The surface this nanobody covers on its target, a DUF3144 domain-containing protein from Alphaproteobacteria, is made of helices and the loops beside them. The helices present hydrophobic side chains among charged ones, while the loops also offer backbone groups for hydrogen bonding.

Target sequence: MASERLPRRKSGMSKSGGNRGQEKPAQNATLDINGFLKLAGTFIDVANKANQRVNATDLHKAFLWAASRYNAHVARVVLEVPDDEAFIAEMTKIYQDMLRQNLADPAIKPPA

Starting nanobody: EVQLVESGGGVVQPGGSLRLSCAASGFIFSLFSMYWYRQAAGIERELIASIFAAGNIKYVDSVKGRFTISRDNSENTMYLQMNSLRAEDTGLYYCAKGLVLASARIKNPSRFADVWGQGTLVTVSS

Computed backbone of the complex, before any changes:
Amino acid sequence: MASERLPRRKSGMSKSGGNRGQEKPAQNATLDINGFLKLAGTFIDVANKANQRVNATDLHKAFLWAASRYNAHVARVVLEVPDDEAFIAEMTKIYQDMLRQNLADPAIKPPA
Amino acid sequence: EVQLVESGGGVVQPGGSLRLSCAASGFIFSLFSMYWYRQAAGIERELIASIFAAGNIKYVDSVKGRFTISRDNSENTMYLQMNSLRAEDTGLYYCAKGLVLASARIKNPSRFADVWGQGTLVTVSS
């Protein structure tokens, strides 16, 4: 019952099936740093817009849930994950490192 | 632009040592798994060592105990320390950037790595 809230056929991880009539780069093209940061920024922009109506303390939980939902989708659709607990530990470690780095960023500080 | 540049190859006697470097630029290095491959004449490229974003490390059996992979995320550089070199270690060594976690495999294995370096030549001869 709760599992029916997300469309089961939604391919949030692009399978690139929509570009048949157009020549495109190889599907293995990687984002450079500017492309990566721009993409991450668009997610932050969505959260900042929502913050006009929703407290940040609810928003950061919703963000974490959404990220975990998409990572689970990737694990089941794009990857083969023989041991879920090993996958969880690895993803958590990567997140911990990113969070530590961001918490150390002096640009992120409380208002005066 | 994403770039990987290998260095440190050369000619060495059996039993000798070499240290390879892979300088990376154009991406957030710490978020990606990195790989060393080697290619001997007439053979397909072989994955020999992996270091994942979370720090996990894997080796193929033929290099285990002799080679050490490491990374320095502050320098955007991956290393391969090669000890006790043998004639069969001769080949072109490539670094590669990928997305695969230690706990996962890509369902389409032709996408193990999505960016490659130019390679550095290692020759082990007496």

Every structure and outcome here is a model's prediction, untested by experiment. Residues are numbered sequentially along each chain, with no antibody numbering scheme.

At the start, the binder's CDR1 loop lies against target Ile33, Phe36 and Met98, and CDR2 meets target Glu90, Lys93 and Ile94. CDR3 stretches from the helix bearing target Phe87 and Glu90 to the loop bearing Leu79 and Glu80. Each variant is made from the best design so far, called the reference, and compared with it.

## Phe52Asn and Leu101Trp

What happens when Phe52Asn in CDR2 is combined with Leu101Trp in CDR3? Predicted affinity falls. In the reference, binder Leu101 nestles against target Phe87, Glu90 and Met91, while binder Phe52 only grazes Glu90. The variant cannot be placed reliably on the target. Tryptophan may be too bulky for the leucine's site, but either edit could be responsible.

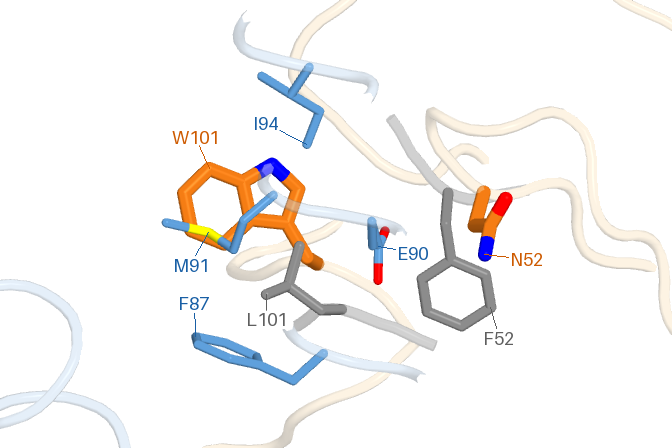
Leu101Trp and Phe52Asn near target Phe87, Glu90, Met91 and Ile94, with old side chains in gray, new ones in orange and target residues in blue. Here and below, any dashes link polar atoms that lie close in one sampled model; the text goes by what most predictions agree on, which may be fewer bonds.

## Arg111Leu and Val115Thr

How does the design respond to Arg111Leu and Val115Thr, both late in CDR3? Predicted affinity is about the same, and the starting design remains the reference. Binder Arg111 hydrogen-bonds to target Asn28, and binder Val115 rests on target Thr30. Leucine cannot make a side-chain hydrogen bond, so that link may be worth little, although the variant's own contacts are uncertain.

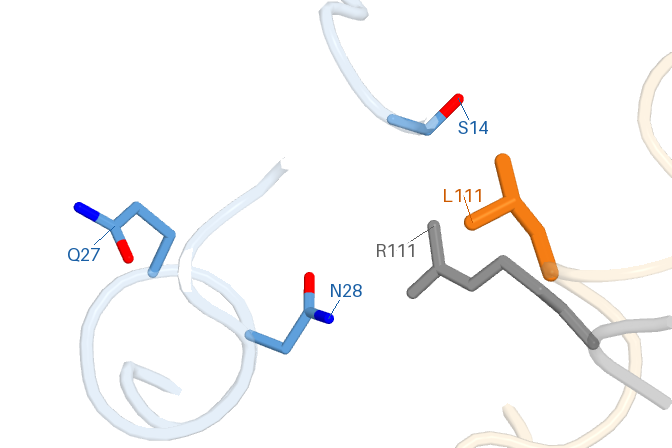
Arg111Leu beside target Ser14, Gln27 and Asn28.

## Ile28Thr

What does Ile28Thr do in CDR1? It lowers predicted affinity. The isoleucine sits against target Ile33 and Phe36, both hydrophobic. Threonine is similarly branched but smaller, and carries a hydroxyl. No dependable binding geometry emerges for it, and a reasonable inference is that it covers this greasy patch less well.

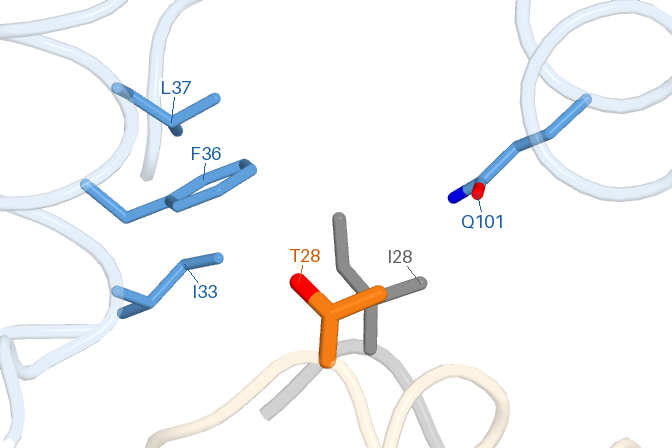
Ile28Thr with target Ile33, Phe36, Leu37 and Gln101.

## Leu101Lys

What if CDR3 takes on a positive charge through Leu101Lys? Predicted affinity drops, and the binder's placement becomes uncertain. Lysine might seem a natural partner for target Glu90, but the leucine it replaces also touches target Phe87 and Met91. Taking a charge out of water to sit beside those nonpolar groups probably costs more than a salt bridge could repay.

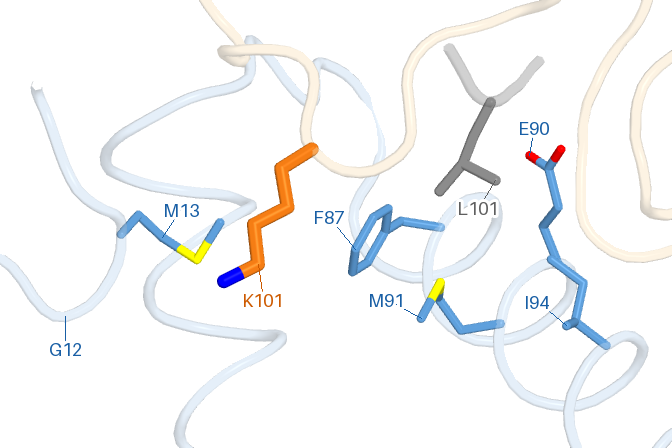
Leu101Lys laid onto the reference pose, near target Phe87, Glu90, Met91 and Ile94.

## Ala53Pro

How does CDR2 take Ala53Pro? Predicted affinity rises, making this variant the reference. Proline leans on target Ile94 just as alanine does, while binder Leu101 trades its contact with target Phe87 for one with Ile94. Because its ring restricts the backbone, proline may hold CDR2 in a suitable shape while offering a little more nonpolar surface.

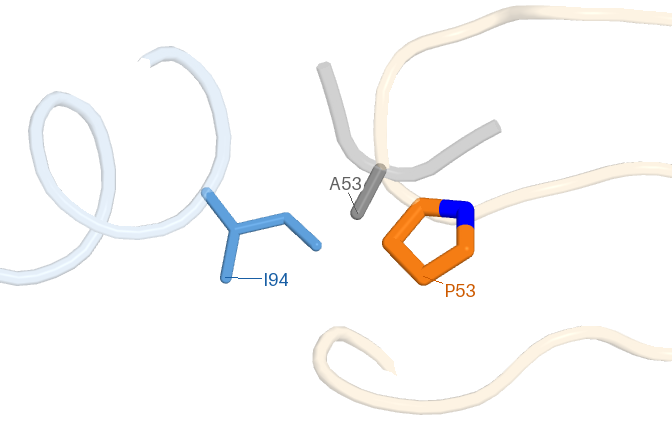
Ala53Pro next to target Ile94.

## Lys107Arg

Does exchanging one positive residue for another, with Lys107Arg in CDR3, make a difference? Predicted affinity holds roughly steady, so the edit is not adopted here. In the current reference, the lysine simply lies against target Glu80. Arginine forms a salt bridge with it, hydrogen-bonds to the backbone of target Arg76, Val77 and Leu79, and lies along Val78 to Glu80. Binder Leu101 also regains target Phe87. These added contacts bring no clear benefit, perhaps because the polar ones only replace bonds to water.

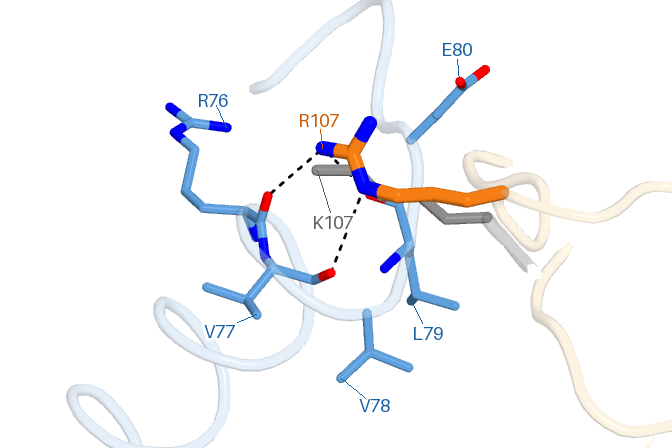
Lys107Arg alongside target Arg76, Val77, Val78, Leu79 and Glu80.

## Ile28Met and Lys107Arg

And if Lys107Arg comes together with Ile28Met in CDR1? Predicted affinity goes up, and both edits enter the reference. Binder Arg107 makes the same bonds to the target loop as before, and binder Met28 keeps the isoleucine's partners, target Ile33 and Phe36. Since the arginine alone changes little, methionine is the likelier source of the gain. Its flexible, unbranched chain may fit the same patch more closely.

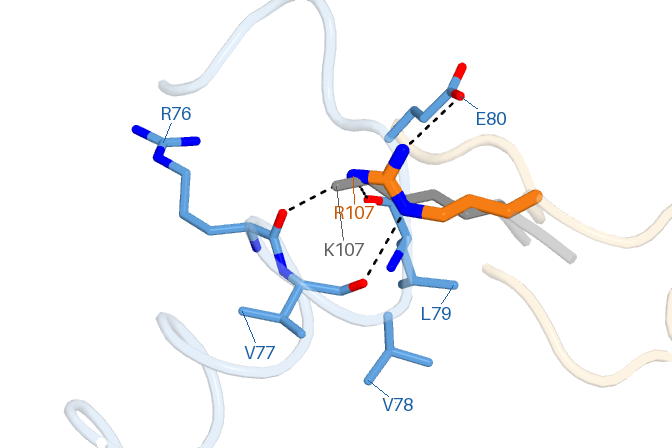
The Lys107Arg edit of this pair, with target Arg76 through Glu80.

## Met28Leu and Ala54Tyr

Where do Met28Leu in CDR1 and Ala54Tyr in CDR2 take the design? Predicted affinity falls sharply. In the reference, binder Met28 covers target Ile33 and Phe36, and binder Ala54 fits against target Glu90 and Lys93. The variant has no trustworthy pose. Tyrosine may crowd the helix where a methyl group suffices, though the leucine's share of the loss is unknown.

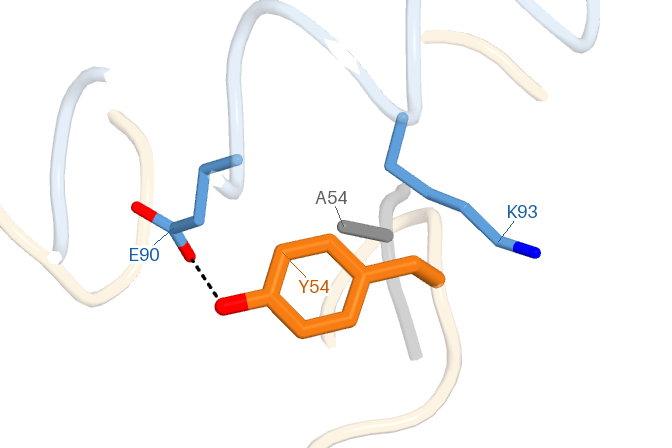
Ala54Tyr near target Glu90 and Lys93.

## Leu99Trp and Val100Thr

What comes of editing neighbours in CDR3 with Leu99Trp and Val100Thr? The result is a rise in predicted affinity, and both are carried forward. Binder Leu99 has no stable partner on the target, whereas tryptophan reaches target Leu79. Binder position 100 only brushes Leu79, before and after.

Nearby, binder Leu101 gives up target Ile94 for Leu79 and Phe87, and binder Arg105 settles against target Glu80. Fuller burial of Leu79 is a plausible explanation, but neither edit is tested alone.

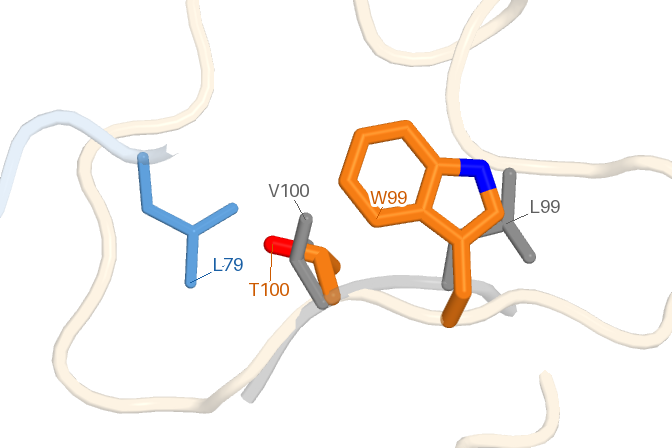
Leu99Trp and Val100Thr around target Leu79.

## Met28Ile

What happens if Met28Ile restores the original CDR1 residue? Predicted affinity declines, so methionine stays. Both side chains touch target Ile33 and Phe36, and the contacts alone do not explain the difference. This single edit does isolate the position, however, and supports the idea that methionine contributes to the earlier gain.

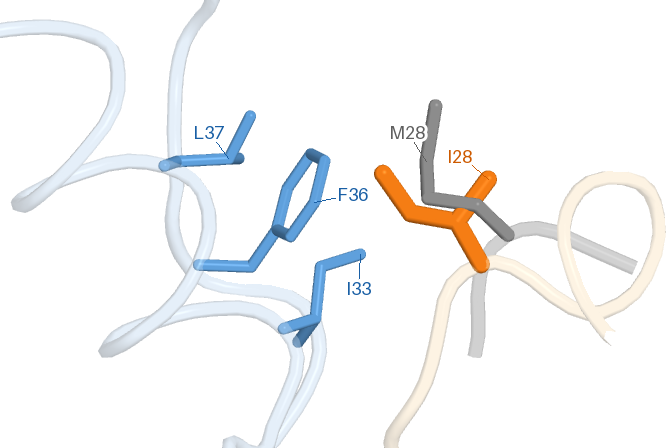
Met28Ile beside target Ile33, Phe36 and Leu37.

## Leu31Phe and Ala104Lys

How do Leu31Phe in CDR1 and Ala104Lys in CDR3 fare together? There is a large fall in predicted affinity. Phenylalanine keeps the leucine's contacts with target Phe36 and Met98 and adds Ile94. Where alanine rests on target Leu79, lysine makes backbone hydrogen bonds with Leu79 and Glu80 and touches Pro82.

The binder also shifts. Despite other new contacts, its Trp99 and Leu101 leave target Leu79, and its Ala102 loses a backbone hydrogen bond to target Glu90. The larger side chains may gain local contacts at the expense of the overall fit.

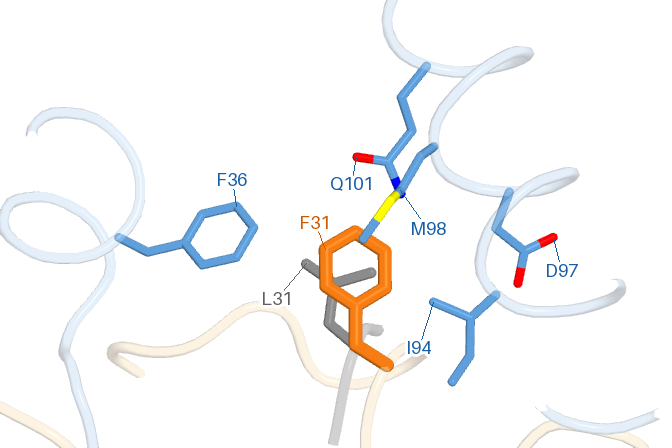
Leu31Phe among target Phe36, Ile94, Asp97, Met98 and Gln101.

## Met28Trp and Val115Thr

What is the effect of Met28Trp in CDR1 with Val115Thr in CDR3? Predicted affinity goes down. Tryptophan retains target Phe36 but exchanges Ile33 for Leu37, and threonine hardly reaches target Thr30, on which the valine rests. Val115Thr appears earlier in a pair that changes little, which points tentatively to tryptophan being a poorer fit than methionine.

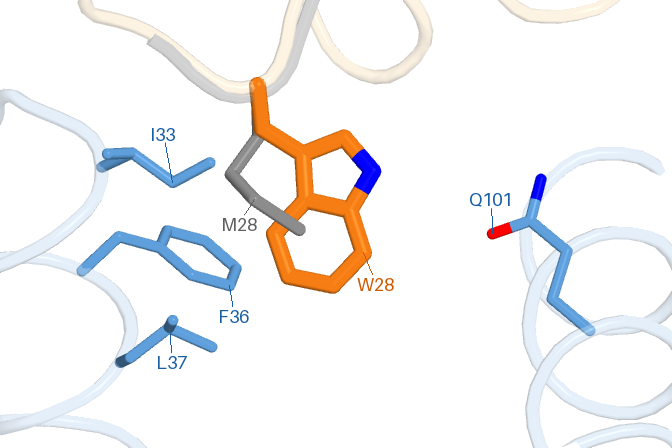
Met28Trp with target Ile33, Phe36, Leu37 and Gln101.

## Pro53Phe and Trp99Phe

What if phenylalanine enters both CDR2 and CDR3, through Pro53Phe and Trp99Phe? Predicted affinity drops steeply. In the reference, binder Pro53 meets target Ile94 and binder Trp99 meets target Leu79, but the variant's arrangement is unresolved. The first edit adds bulk and releases a backbone constraint, while the second shrinks an aromatic surface. Either could disturb the fit.

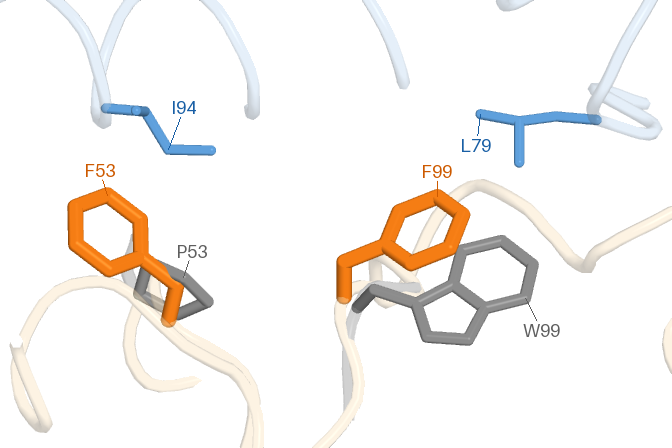
Pro53Phe and Trp99Phe with target Leu79 and Ile94.

## Phe27Trp and Ala104Gln

Which way do Phe27Trp in CDR1 and Ala104Gln in CDR3 move the design? They send predicted affinity far down. Tryptophan presses on target Ile33, which phenylalanine only skims, and glutamine keeps the alanine's contact with target Leu79.

The pose moves, however, bringing binder Trp99 to target Phe36 and binder Asp114 to target Thr30. Binder Gly26 loses its backbone hydrogen bond with target Ile33, and binder Val2 and Pro53 part from target Asp32 and Ile94, respectively. Those losses seem to outweigh the gains.

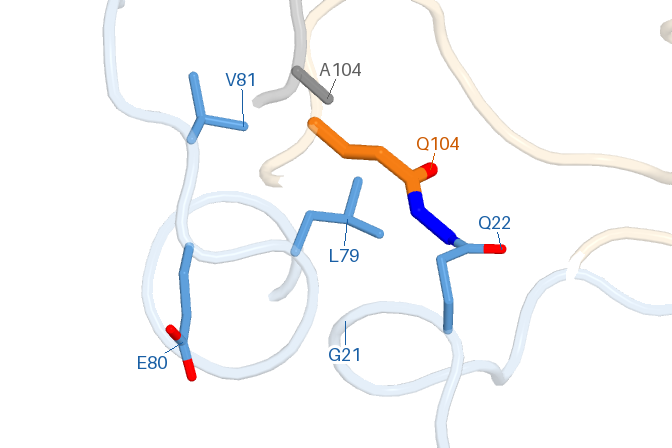
Ala104Gln near target Leu79, Glu80 and Val81.

## Ala102Asn and Asp114His

What follows from Ala102Asn and Asp114His, both in CDR3? Predicted affinity falls a long way, and no clear docking arrangement remains. In the reference, the backbone of binder Ala102 hydrogen-bonds to target Glu90, while binder Asp114 makes only glancing contact with target Thr30. Asparagine might disrupt the close approach to Glu90, though an effect of the histidine cannot be excluded.

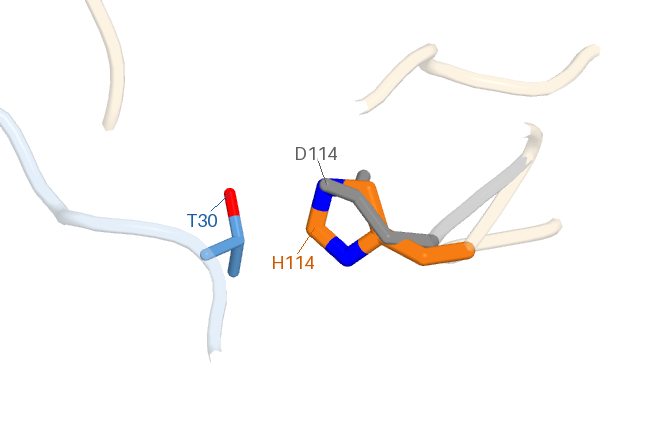
Asp114His laid onto the reference pose, beside target Thr30.

## Pro53Phe and Trp99Leu

How does Pro53Phe in CDR2 behave when paired with Trp99Leu in CDR3? The loss in predicted affinity is large. The edits replace the residues that meet target Ile94 and Leu79, and the new contacts cannot be assigned. Earlier references dock with leucine at binder position 99, so suspicion falls mainly on Phe53, which both of these pairings share.

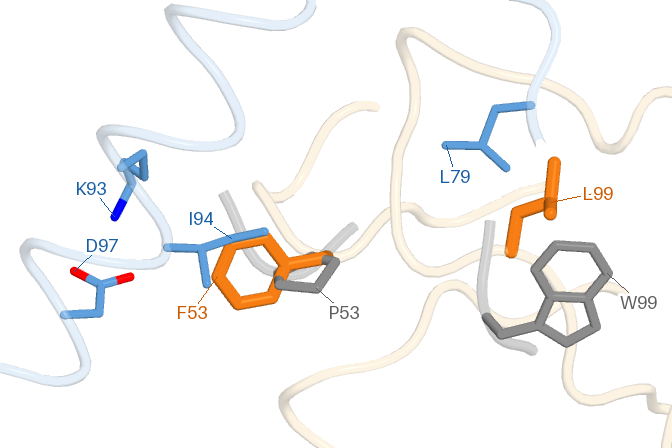
Pro53Phe and Trp99Leu with target Leu79, Lys93, Ile94 and Asp97.

## Arg105Leu

What does removing a CDR3 charge with Arg105Leu do? It greatly lowers predicted affinity and leaves the pose in doubt. Binder Arg105 pairs its backbone with that of target Glu80 and also lies against that residue. Leucine could in principle make the same backbone bond, so the side chain seems to matter, perhaps because a positive charge suits the neighbouring glutamate.

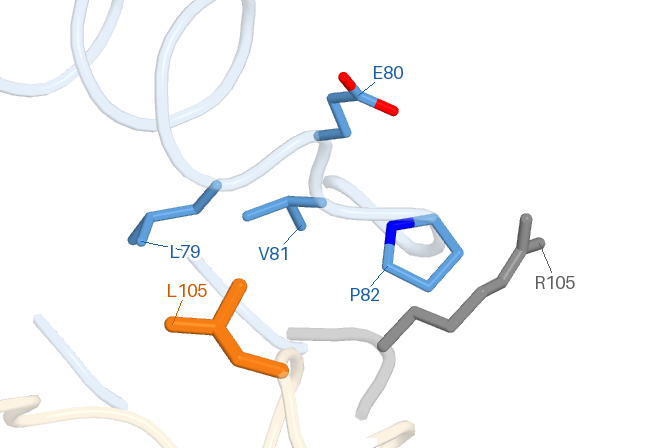
Arg105Leu alongside target Leu79, Glu80, Val81 and Pro82.

## Ala102Leu and Ser103His

What happens when two small CDR3 residues grow, through Ala102Leu and Ser103His? Predicted affinity plunges. In the reference, both hydrogen-bond to target Glu90 through their backbones, and the serine also bonds to it through its hydroxyl while tucking against target Ala86 and Phe87. The variant finds no convincing placement, possibly because larger side chains cannot sit so close to the helix.

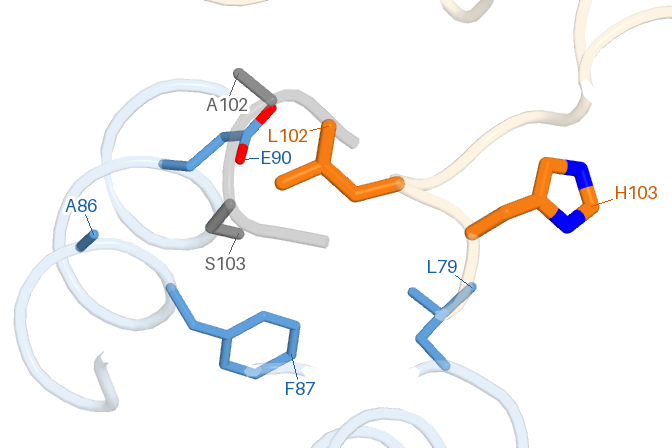
Ala102Leu and Ser103His laid onto the reference pose, with target Leu79, Ala86, Phe87 and Glu90.

## Trp99Gly and Arg105Gly

How does CDR3 respond to Trp99Gly and Arg105Gly? Predicted affinity falls far below that of the reference. The edits remove the side chains that meet target Leu79 and Glu80, and the variant's position cannot be established. Glycine also frees the backbone, which may make the loop costlier to order against the target.

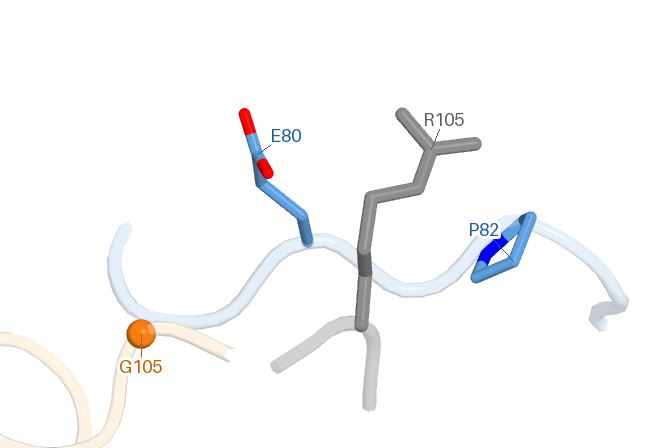
Arg105Gly laid onto the reference pose, near target Glu80 and Pro82.

## What this target wants

The best design carries Ile28Met, Ala53Pro, Leu99Trp, Val100Thr and Lys107Arg. Its predicted affinity is far above that of the start, and its interface is modelled with moderate confidence.

Final nanobody: EVQLVESGGGVVQPGGSLRLSCAASGFMFSLFSMYWYRQAAGIERELIASIFPAGNIKYVDSVKGRFTISRDNSENTMYLQMNSLRAEDTGLYYCAKGWTLASARIRNPSRFADVWGQGTLVTVSS

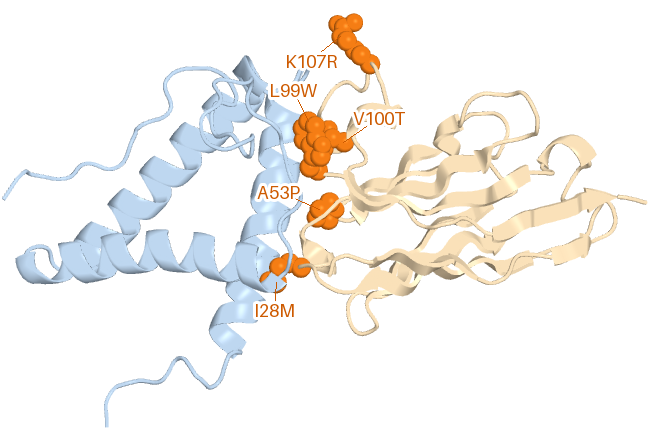
The whole final complex, with the target in pale blue, the binder in pale orange and side chains that differ from the start as orange spheres.

The predictions favor nonpolar side chains sized to each hydrophobic patch. At binder position 28, methionine does best among the residues tried against target Ile33 and Phe36, with binder Leu31 covering target Phe36 and Met98 nearby. In CDR2, compact Pro53 and Ala54 suit the helix around target Ile94. In CDR3, Trp99, introduced together with Thr100, covers target Leu79, and binder Leu101 spans target Leu79, Phe87, Glu90 and Met91.

The favored polar contacts centre on the target's glutamates. Small residues at binder positions 102 and 103 bring the backbone and a serine hydroxyl to target Glu90, while binder Arg105 lies along target Glu80. Binder Arg107 adds a salt bridge there, though it shows no clear benefit alone.

The predictions argue against threonine at binder position 28, lysine at 101 and leucine at 105. They also discourage bulk at 53, 54 and 102 to 104, although that evidence comes from paired edits. An added contact is most promising when the rest of the binder stays in place, with its backbone hydrogen bonds to target Ile33, Glu80 and Glu90 intact.